The target is very-long-chain 3-oxoacyl-CoA synthase from the weevil family Curculionidae, possibly a single domain of it.

Target sequence: MPEQGTQSEVEEREEFIKAFCEIAGFQGRFAYCLMSIYAVNPALFEYFTSVDLYPFLLWNMIYGIAVMIMSRPSLKPLVPVHRFTFSLLGSLAFNYSSLQFFHWLAANLEGMPILRTLLGYLSGRVMIVHLIAFLYHIDTRCTDVSNRARRLSAFEAMYL

Starting binder sequence: NKRKKIKKKLKAALLFFLSSLAAYVIDNDDDDGGGDKTEKFVELLKKVAEFFQENDDVLFFLFA

Structure prediction before any mutation:
């Protein structure tokens, strides 16, 4: 009798959790991209709404990017406390460093709102893409360690 | 296809994000003349959502 029913349920649950985390990560990335424009040109948004968007965007970008980091395969083997604290540290470091840069950009391009909006968005895209590339690089390094252990098993089977 | 799967998730995430933003703006509107402005902003968010639902290549290019 195949035991694939239980394996199939575990695989479906893991796929659902993965999809959920990817969506949450995208939400954080949308918040980050919007913040990259809002931080350099808040007057643009004041035209459309009088509500302060900063707390909403800040919470969403920190949360979503933390989830994105936490869901990386390279962090799965960590004790849950370290998985959480490393993800939060990574998200806070990335987001607050980015915000400092956006505020610097706004201060140095006064009177050029179109240029600073464009540079805010483009620099934000560059930073997000490099974060994702960095996380992917770390994932392949951790996979290589895992695969080395598995390759030793396959290597032994080849000779034994 | 992998690219189609990412576009699907991106569109779903965009809808959720824009809905959350709209809810936040509605909940934090102080009502001192901002009600009409808030309605216009929510309508703008709906139009943005519709645009990216119809133009998922643009969404992918700008945000993925």
């Amino acid at each position: 009798m195949p035991e694939q029913g239980t394996q199939s349920e575990v695989e479906e649950r893991e796929e659902f959790i993965k999809a959920f985390c990817e969506i949450a990560g995208f939400q954080g990335r949308f918040a980050y991209c919007l913040m990259s424009i809002y931080a350099v040109n808040p007057a643009l948004f004041e035209y459309f709404t009088s509500v302060d968007l900063y707390p909403f965007l800040l919470w969403n970008m920190i949360y979503g990017i933390a989830v994105m980091i936490m869901s990386r395969p390279s962090l799965k083997p960590l004790v849950p406390v370290h998985r959480f604290t490393f993800s939060l540290l990574g998200s806070l470091a990335f987001n607050y460093s980015s915000l400092q840069f956006f505020h610097w950009l706004a201060a140095n391009l006064e009177g050029m709102p179109i240029l600073r909006t464009l540079l805010g968005y483009l620099s934000g895209r560059v930073m997000i893409v490099h974060l994702i590339a960095f996380l992917y690089h770390i994932d392949t390094r951790c996979t290589d360690v895992s695969n080395r252990a598995r390759r030793l098993s396959a290597f032994e089977a080849m000779y034994l | 296809n992998k690219r189609k799967k990412i576009k699907k998730k991106l569109k779903a995430a965009l809808l959720f994000f824009l809905s959350s933003l709209a809810a936040y703006v509605i909940d934090n509107d102080d009502d001192d003349g901002g009600g009409d402005k808030t309605e216009k902003f929510v309508e703008l968010l709906k139009k943005v959502a519709e645009f990216f639902q119809e133009n998922d290549d643009v969404l992918f290019f700008l945000f993925a």

Every structure and binding outcome here is a prediction from computer modeling, not a measurement.

## Variant 1: A13V and A64T

Q: What happens when the starting binder, the first reference, takes A13V in helix 1 and A64T at its C-terminus?

A: The pair is predicted to be tolerated, with little change, so the reference stays. Binder A13 rests against target I23 and F26, and valine also reaches Q27 and F30, while binder L10 loses touch with target F30. Position 64 hydrogen-bonds to target R125 through its backbone, which threonine does just as alanine did.

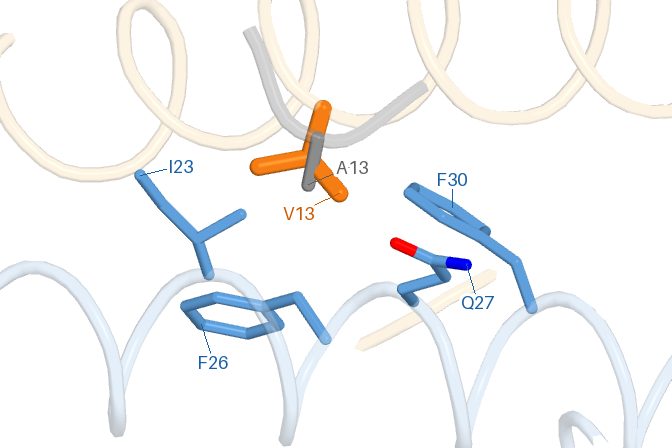
A13V beside target I23, F26, Q27 and F30, with the old side chain gray, the new one orange and target residues blue. Throughout, dashed lines are the polar contacts of just the one model drawn; the text goes by what most predictions agree on, which may be fewer bonds.

## Variant 2: K37L and F41M

Q: How does the binder fare with K37L and F41M in helix 2?

A: It is less likely to bind, by the model, and both mutations are dropped. The two positions still lie against target F48 and T49, but leucine cannot make the lysine's hydrogen bond to the backbone of target E46. That missing bond may matter, as may trading a rigid ring for flexible methionine.

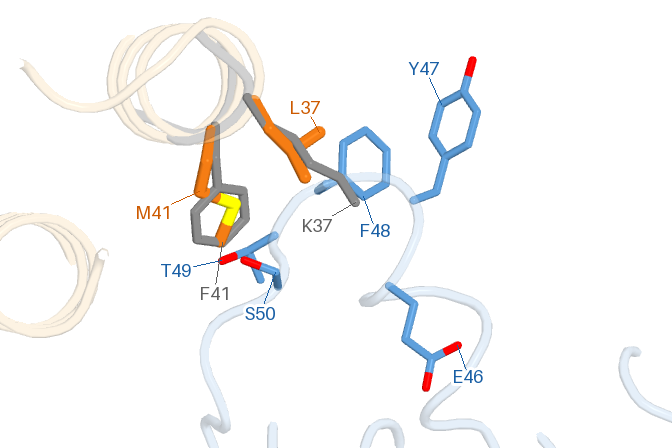
K37L and F41M with target residues E46 through S50.

## Variant 3: L14V and F16R

Q: What comes of L14V and F16R in helix 1?

A: A predicted gain, which makes this variant the reference. The smaller valine keeps leucine's contact with target F30. Binder F16 leaned on target Q27, whereas arginine only grazes F20, I23 and Q27. Binder A13 now reaches target Q27 and binder F17 reaches target N60, though L10, Y24 and L59 on the binder each give up some packing. Helix 1 may settle differently, but the contacts do not clearly explain the gain.

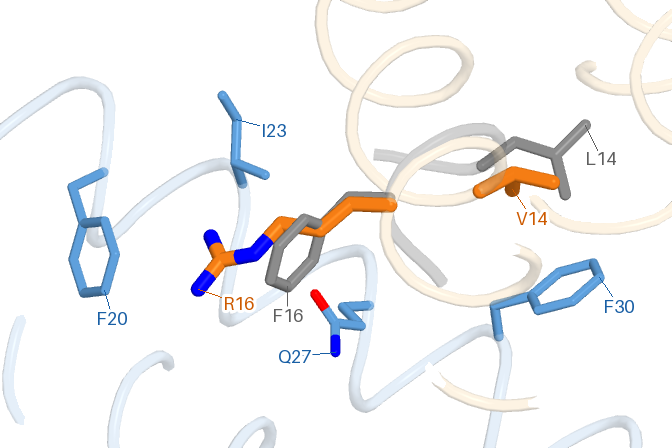
F16R and L14V with target F20, I23, Q27 and F30.

## Variant 4: L21M and L59S

Q: What is the effect of L21M in helix 1 with L59S in helix 3?

A: The predicted effect is negative, so the reference stands. Methionine meets target F56 as leucine did. Binder L59 only brushed target F30, and serine has no lasting contact. The newly gained contacts of binder A13 and F17 disappear, though others form. A polar serine might weaken the binder's own hydrophobic packing, but either mutation could be responsible.

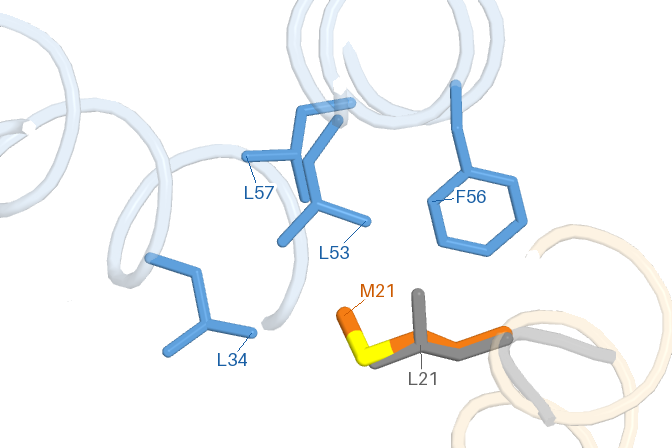
L21M with target L34, L53, F56 and L57.

## Variant 5: L10A and A64Q

Q: What follows from L10A in helix 1 and A64Q at the C-terminus?

A: The model predicts a loss, and neither is kept. Alanine still touches target F26, with less hydrophobic surface to offer, and glutamine retains the backbone bond to target R125. Near the tail, binder L62 loses its backbone bond to target Y121 and binder F63 leaves target C33. Both ends of the binder may therefore fit less snugly.

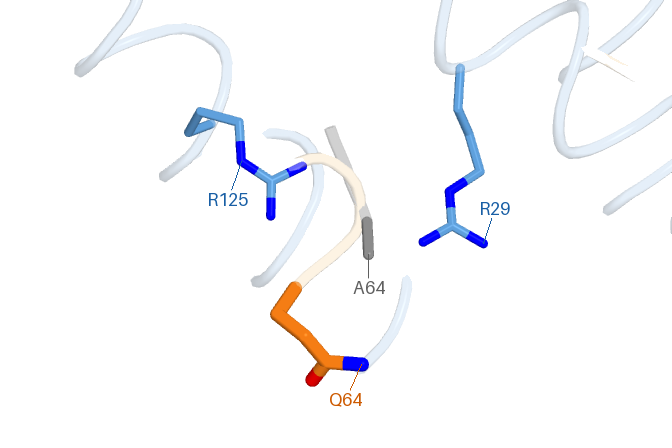
A64Q with target R29 and R125.

## Variant 6: Y24H and L62D

Q: How do Y24H in helix 1 and L62D in helix 3 affect the design?

A: They are predicted to be very damaging and are discarded. Histidine preserves tyrosine's hydrogen bond to the backbone of target D52 and its contact with F56, but no longer covers V51. The backbone bond at binder position 62 shifts from target Y121 to R125, and binder F63 loses its own bond to R125. A smaller ring and a charge in place of leucine are both plausible costs.

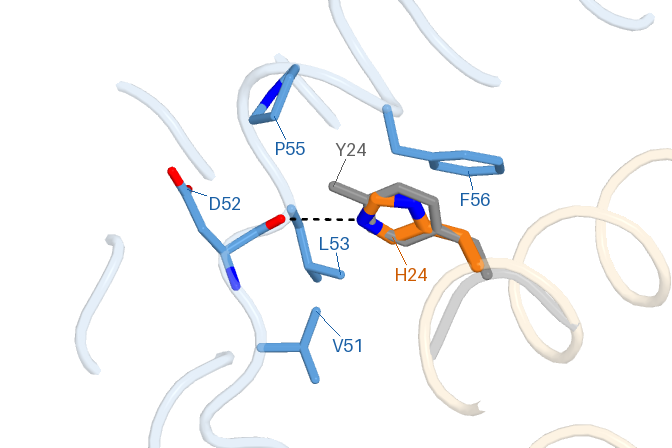
Y24H with target V51, D52, L53, P55 and F56.

## Variant 7: K9L and A13P

Q: What does the model make of K9L and A13P in helix 1?

A: The binder becomes far less likely to bind, by the model, and the reference remains. Binder K9 formed a salt bridge with target E22 and touched F26, while binder A13 sat against target I23, F26 and Q27. The variant cannot be placed reliably, so its contacts are unknown. Proline lacks the backbone NH that a helix needs, making it the likelier cause.

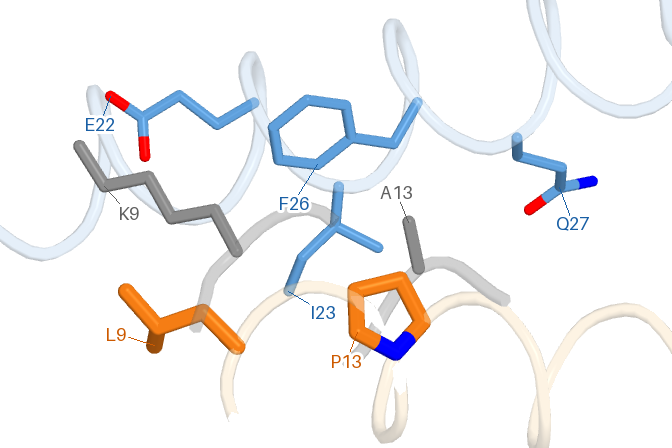
A13P and K9L with target E22, I23, F26 and Q27.

## Variant 8: K9H and K37Y

Q: Where do K9H in helix 1 and K37Y in helix 2 leave the binder?

A: With a predicted loss, so neither carries forward. Histidine swaps the salt bridge to target E22 for a hydrogen bond and extends its packing to A19 and I23. Tyrosine at binder position 37 merely skims target Y47 and F48, giving up lysine's bond to E46 and its close fit against F48 and T49. Together with variant 2, this suggests that binder K37 is useful.

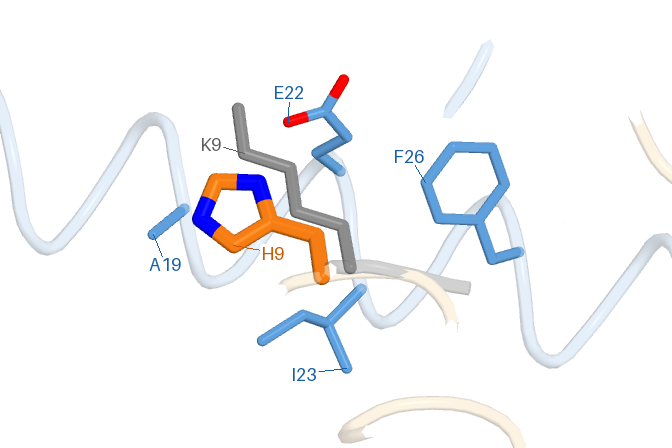
K9H with target A19, E22, I23 and F26.

## Variant 9: R16F and F63V

Q: What happens with R16F in helix 1 and F63V in helix 3?

A: The predicted effect is neutral, and the reference is unchanged. Phenylalanine at binder position 16 rests on target Q27 again. Valine at 63 keeps the backbone bond to target R125 and the contact with F30, exchanging C33 for R29. Binder F52 and L59 also close in on target F30, perhaps compensating for the missing ring.

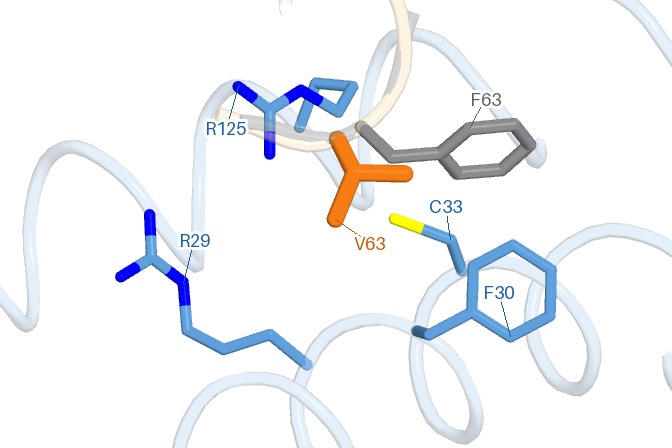
F63V with target R29, F30, C33 and R125.

## Variant 10: D29P and F63Y

Q: What results from D29P, in the loop after helix 1, and F63Y in helix 3?

A: This pair is predicted to be damaging and is set aside. Proline loses aspartate's faint contact with target V51 and may constrain the loop. Tyrosine hydrogen-bonds to target R29 and lies against F26, R29 and F30, but leaves C33. Binder A13, F17 and L62 lose their contacts with target Q27, N60 and Y121, respectively, so the new bond may come at the expense of fit elsewhere.

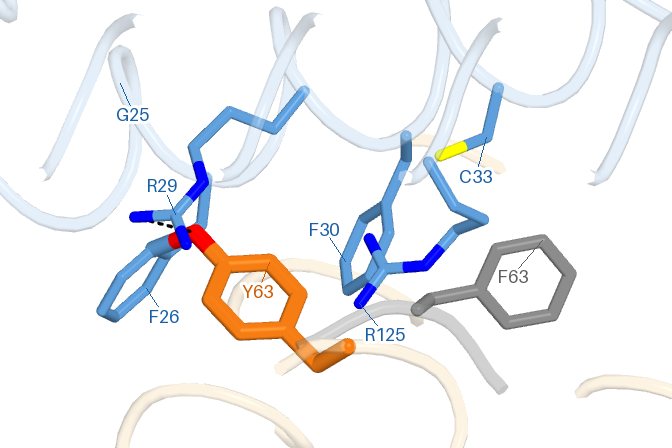
F63Y with target G25, F26, R29, F30, C33 and R125.

## Variant 11: R16Y and F41V

Q: How does the design respond to R16Y in helix 1 and F41V in helix 2?

A: With a large predicted loss, leaving the reference in place. Binder R16 was only lightly engaged, and tyrosine finds no steady partner. Valine still meets target F48 and T49, so the contacts hardly explain the drop. One possibility is that this short, branched residue fills less space than phenylalanine and supports the helix less well.

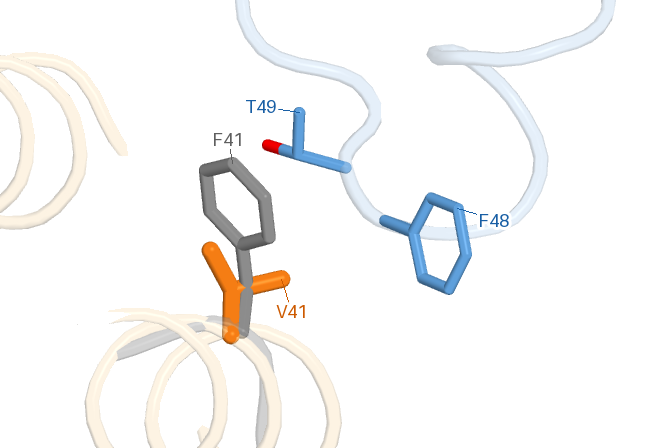
F41V with target F48 and T49.

## Variant 12: Y24I and F63Q

Q: What do Y24I in helix 1 and F63Q in helix 3 do?

A: The predicted effect is strongly negative, and both are rejected. No dependable binding position emerges. Isoleucine cannot supply tyrosine's ring or its hydrogen bond to target D52, and glutamine puts a polar group where binder F63 met hydrophobic target F30 and C33. Either could unsettle the complex.

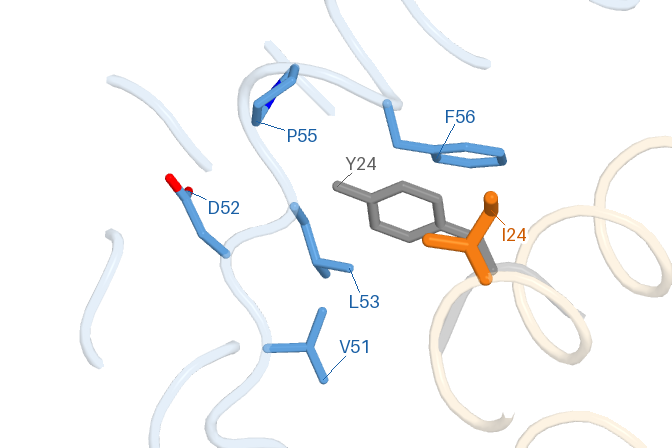
Y24I with target V51, D52, L53, P55 and F56.

## Variant 13: F17K and L44V

Q: What is the outcome of F17K in helix 1 with L44V in helix 2?

A: By the model, this variant is much less likely to bind, and the reference holds. Its placement is too uncertain to read contacts. Binder F17 nestled among target Q27, F30, A31, L34, F56, L57 and N60, a largely hydrophobic pocket where burying lysine's charge should be costly. Shortening binder L44, which touched target F48, may contribute.

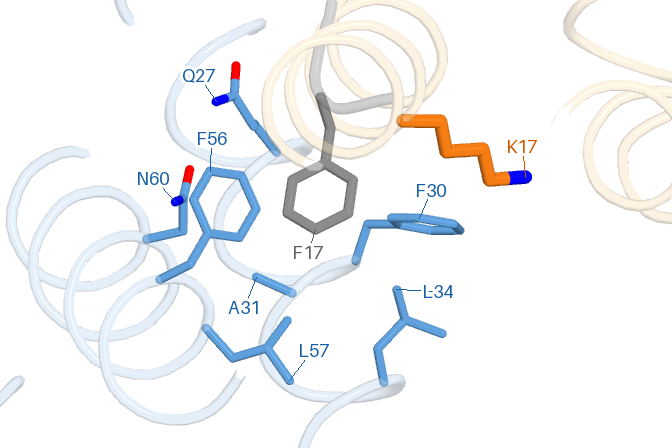
F17K, laid onto the reference's pose, with target Q27, F30, A31, L34, F56, L57 and N60.

## Variant 14: A13G and R16F

Q: What comes of pairing A13G with R16F in helix 1?

A: They are predicted to be tolerated, with no real gain, so the reference stays. Glycine loses target F26 and barely reaches I23 and Q27, while phenylalanine returns to Q27. Binder K9 and A12 pick up target I23, possibly offsetting the lost methyl group. With variant 9, this suggests that arginine at binder position 16 is not essential.

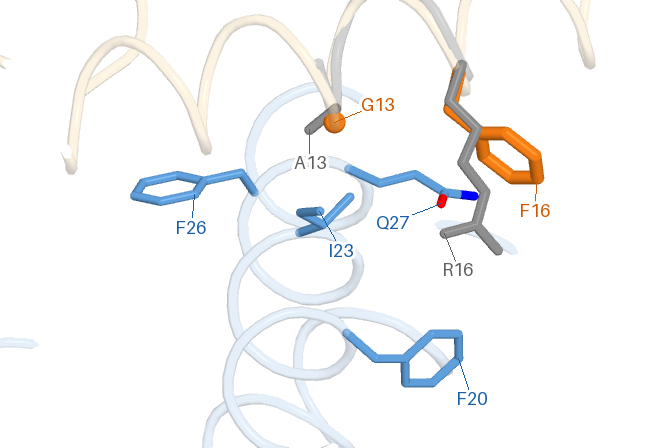
A13G and R16F with target F20, I23, F26 and Q27.

## Variant 15: A13S and Y24M

Q: How do A13S and Y24M in helix 1 fare?

A: They bring a steep predicted loss and are not retained. Serine keeps alanine's contacts and adds a hydrogen bond to the backbone of target I23. Methionine still covers target V51 and F56 but loses the bond to D52. Every replacement of binder Y24 has accompanied a large drop, suggesting that its packing and hydrogen bond are needed together, though it was never changed alone.

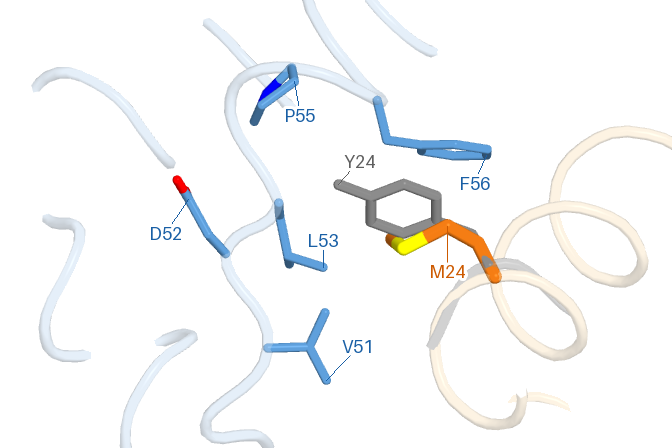
Y24M with target V51, D52, L53, P55 and F56.

## Variant 16: K9Y and D30A

Q: What happens with K9Y in helix 1 and D30A in the following loop?

A: The pair is predicted to be advantageous and becomes the reference. Tyrosine gives up the salt bridge but spreads over target A19, E22, I23 and F26. Binder A12 also gains target I23, and binder F52 gains target F30. Broader packing may help, although histidine reached the same residues in variant 8, alongside K37Y. Binder position 30 has no stable target contact before or after, yet removing its charge could also contribute.

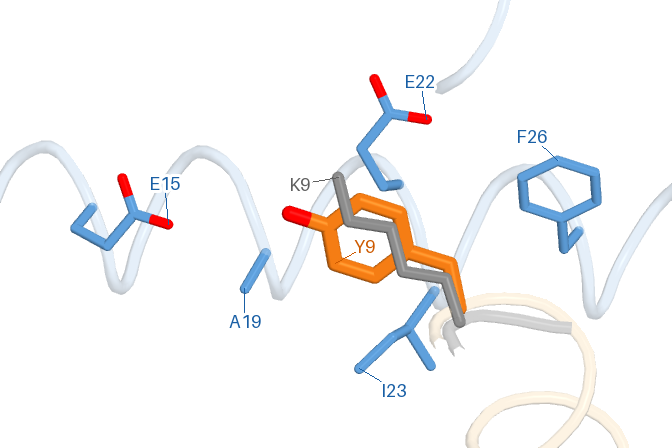
K9Y with target E15, A19, E22, I23 and F26.

## The resulting design

The best design carries K9Y, L14V, F16R and D30A. Its modeled interface is confident, and it is predicted to be more likely to bind than the start.

Final sequence: NKRKKIKKYLKAAVLRFLSSLAAYVIDNDADDGGGDKTEKFVELLKKVAEFFQENDDVLFFLFA

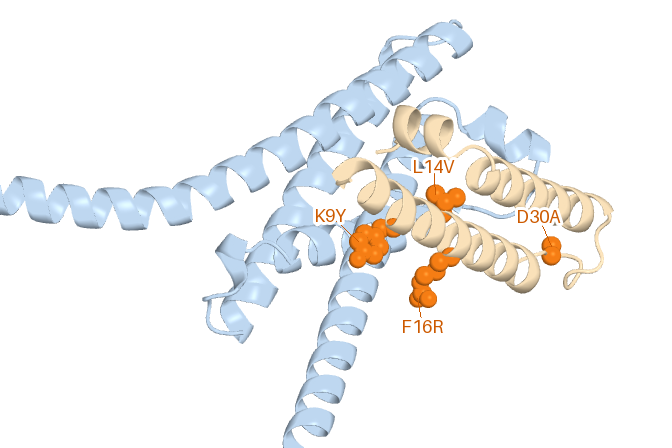
The whole final complex, with the target pale blue, the binder pale orange and side chains that differ from the start as orange spheres.

## What this target wants

Because mutations came in pairs, the preferences at single positions are inferences. The predictions favor a helix 1 anchored by two aromatic residues: binder F17 in the hydrophobic pocket around target F30, L34 and F56, and binder Y24 covering target V51 and F56 while bonding to the D52 backbone. Tyrosine at binder position 9 suits the surface around target I23 and F26, with leucine beside it at 10. Small residues without a polar side chain fit at 13, and valine suffices at 14. Position 16 accepts phenylalanine or arginine, which hydrogen-bonds to target Q27 in the final model.

In helix 2, the predictions favor binder K37 for its bond to target E46, with bulky hydrophobic F41 and L44 against target F48. At the tail, they favor hydrophobic residues at binder positions 62 and 63, with the backbone bonding to target Y121 and R125.

They disfavor proline within helix 1, charge at binder positions 17 or 62, polar groups at 63, and replacing Y24, K37 or F41 with the residues tried. An added hydrogen bond or contact does not by itself bring a predicted gain.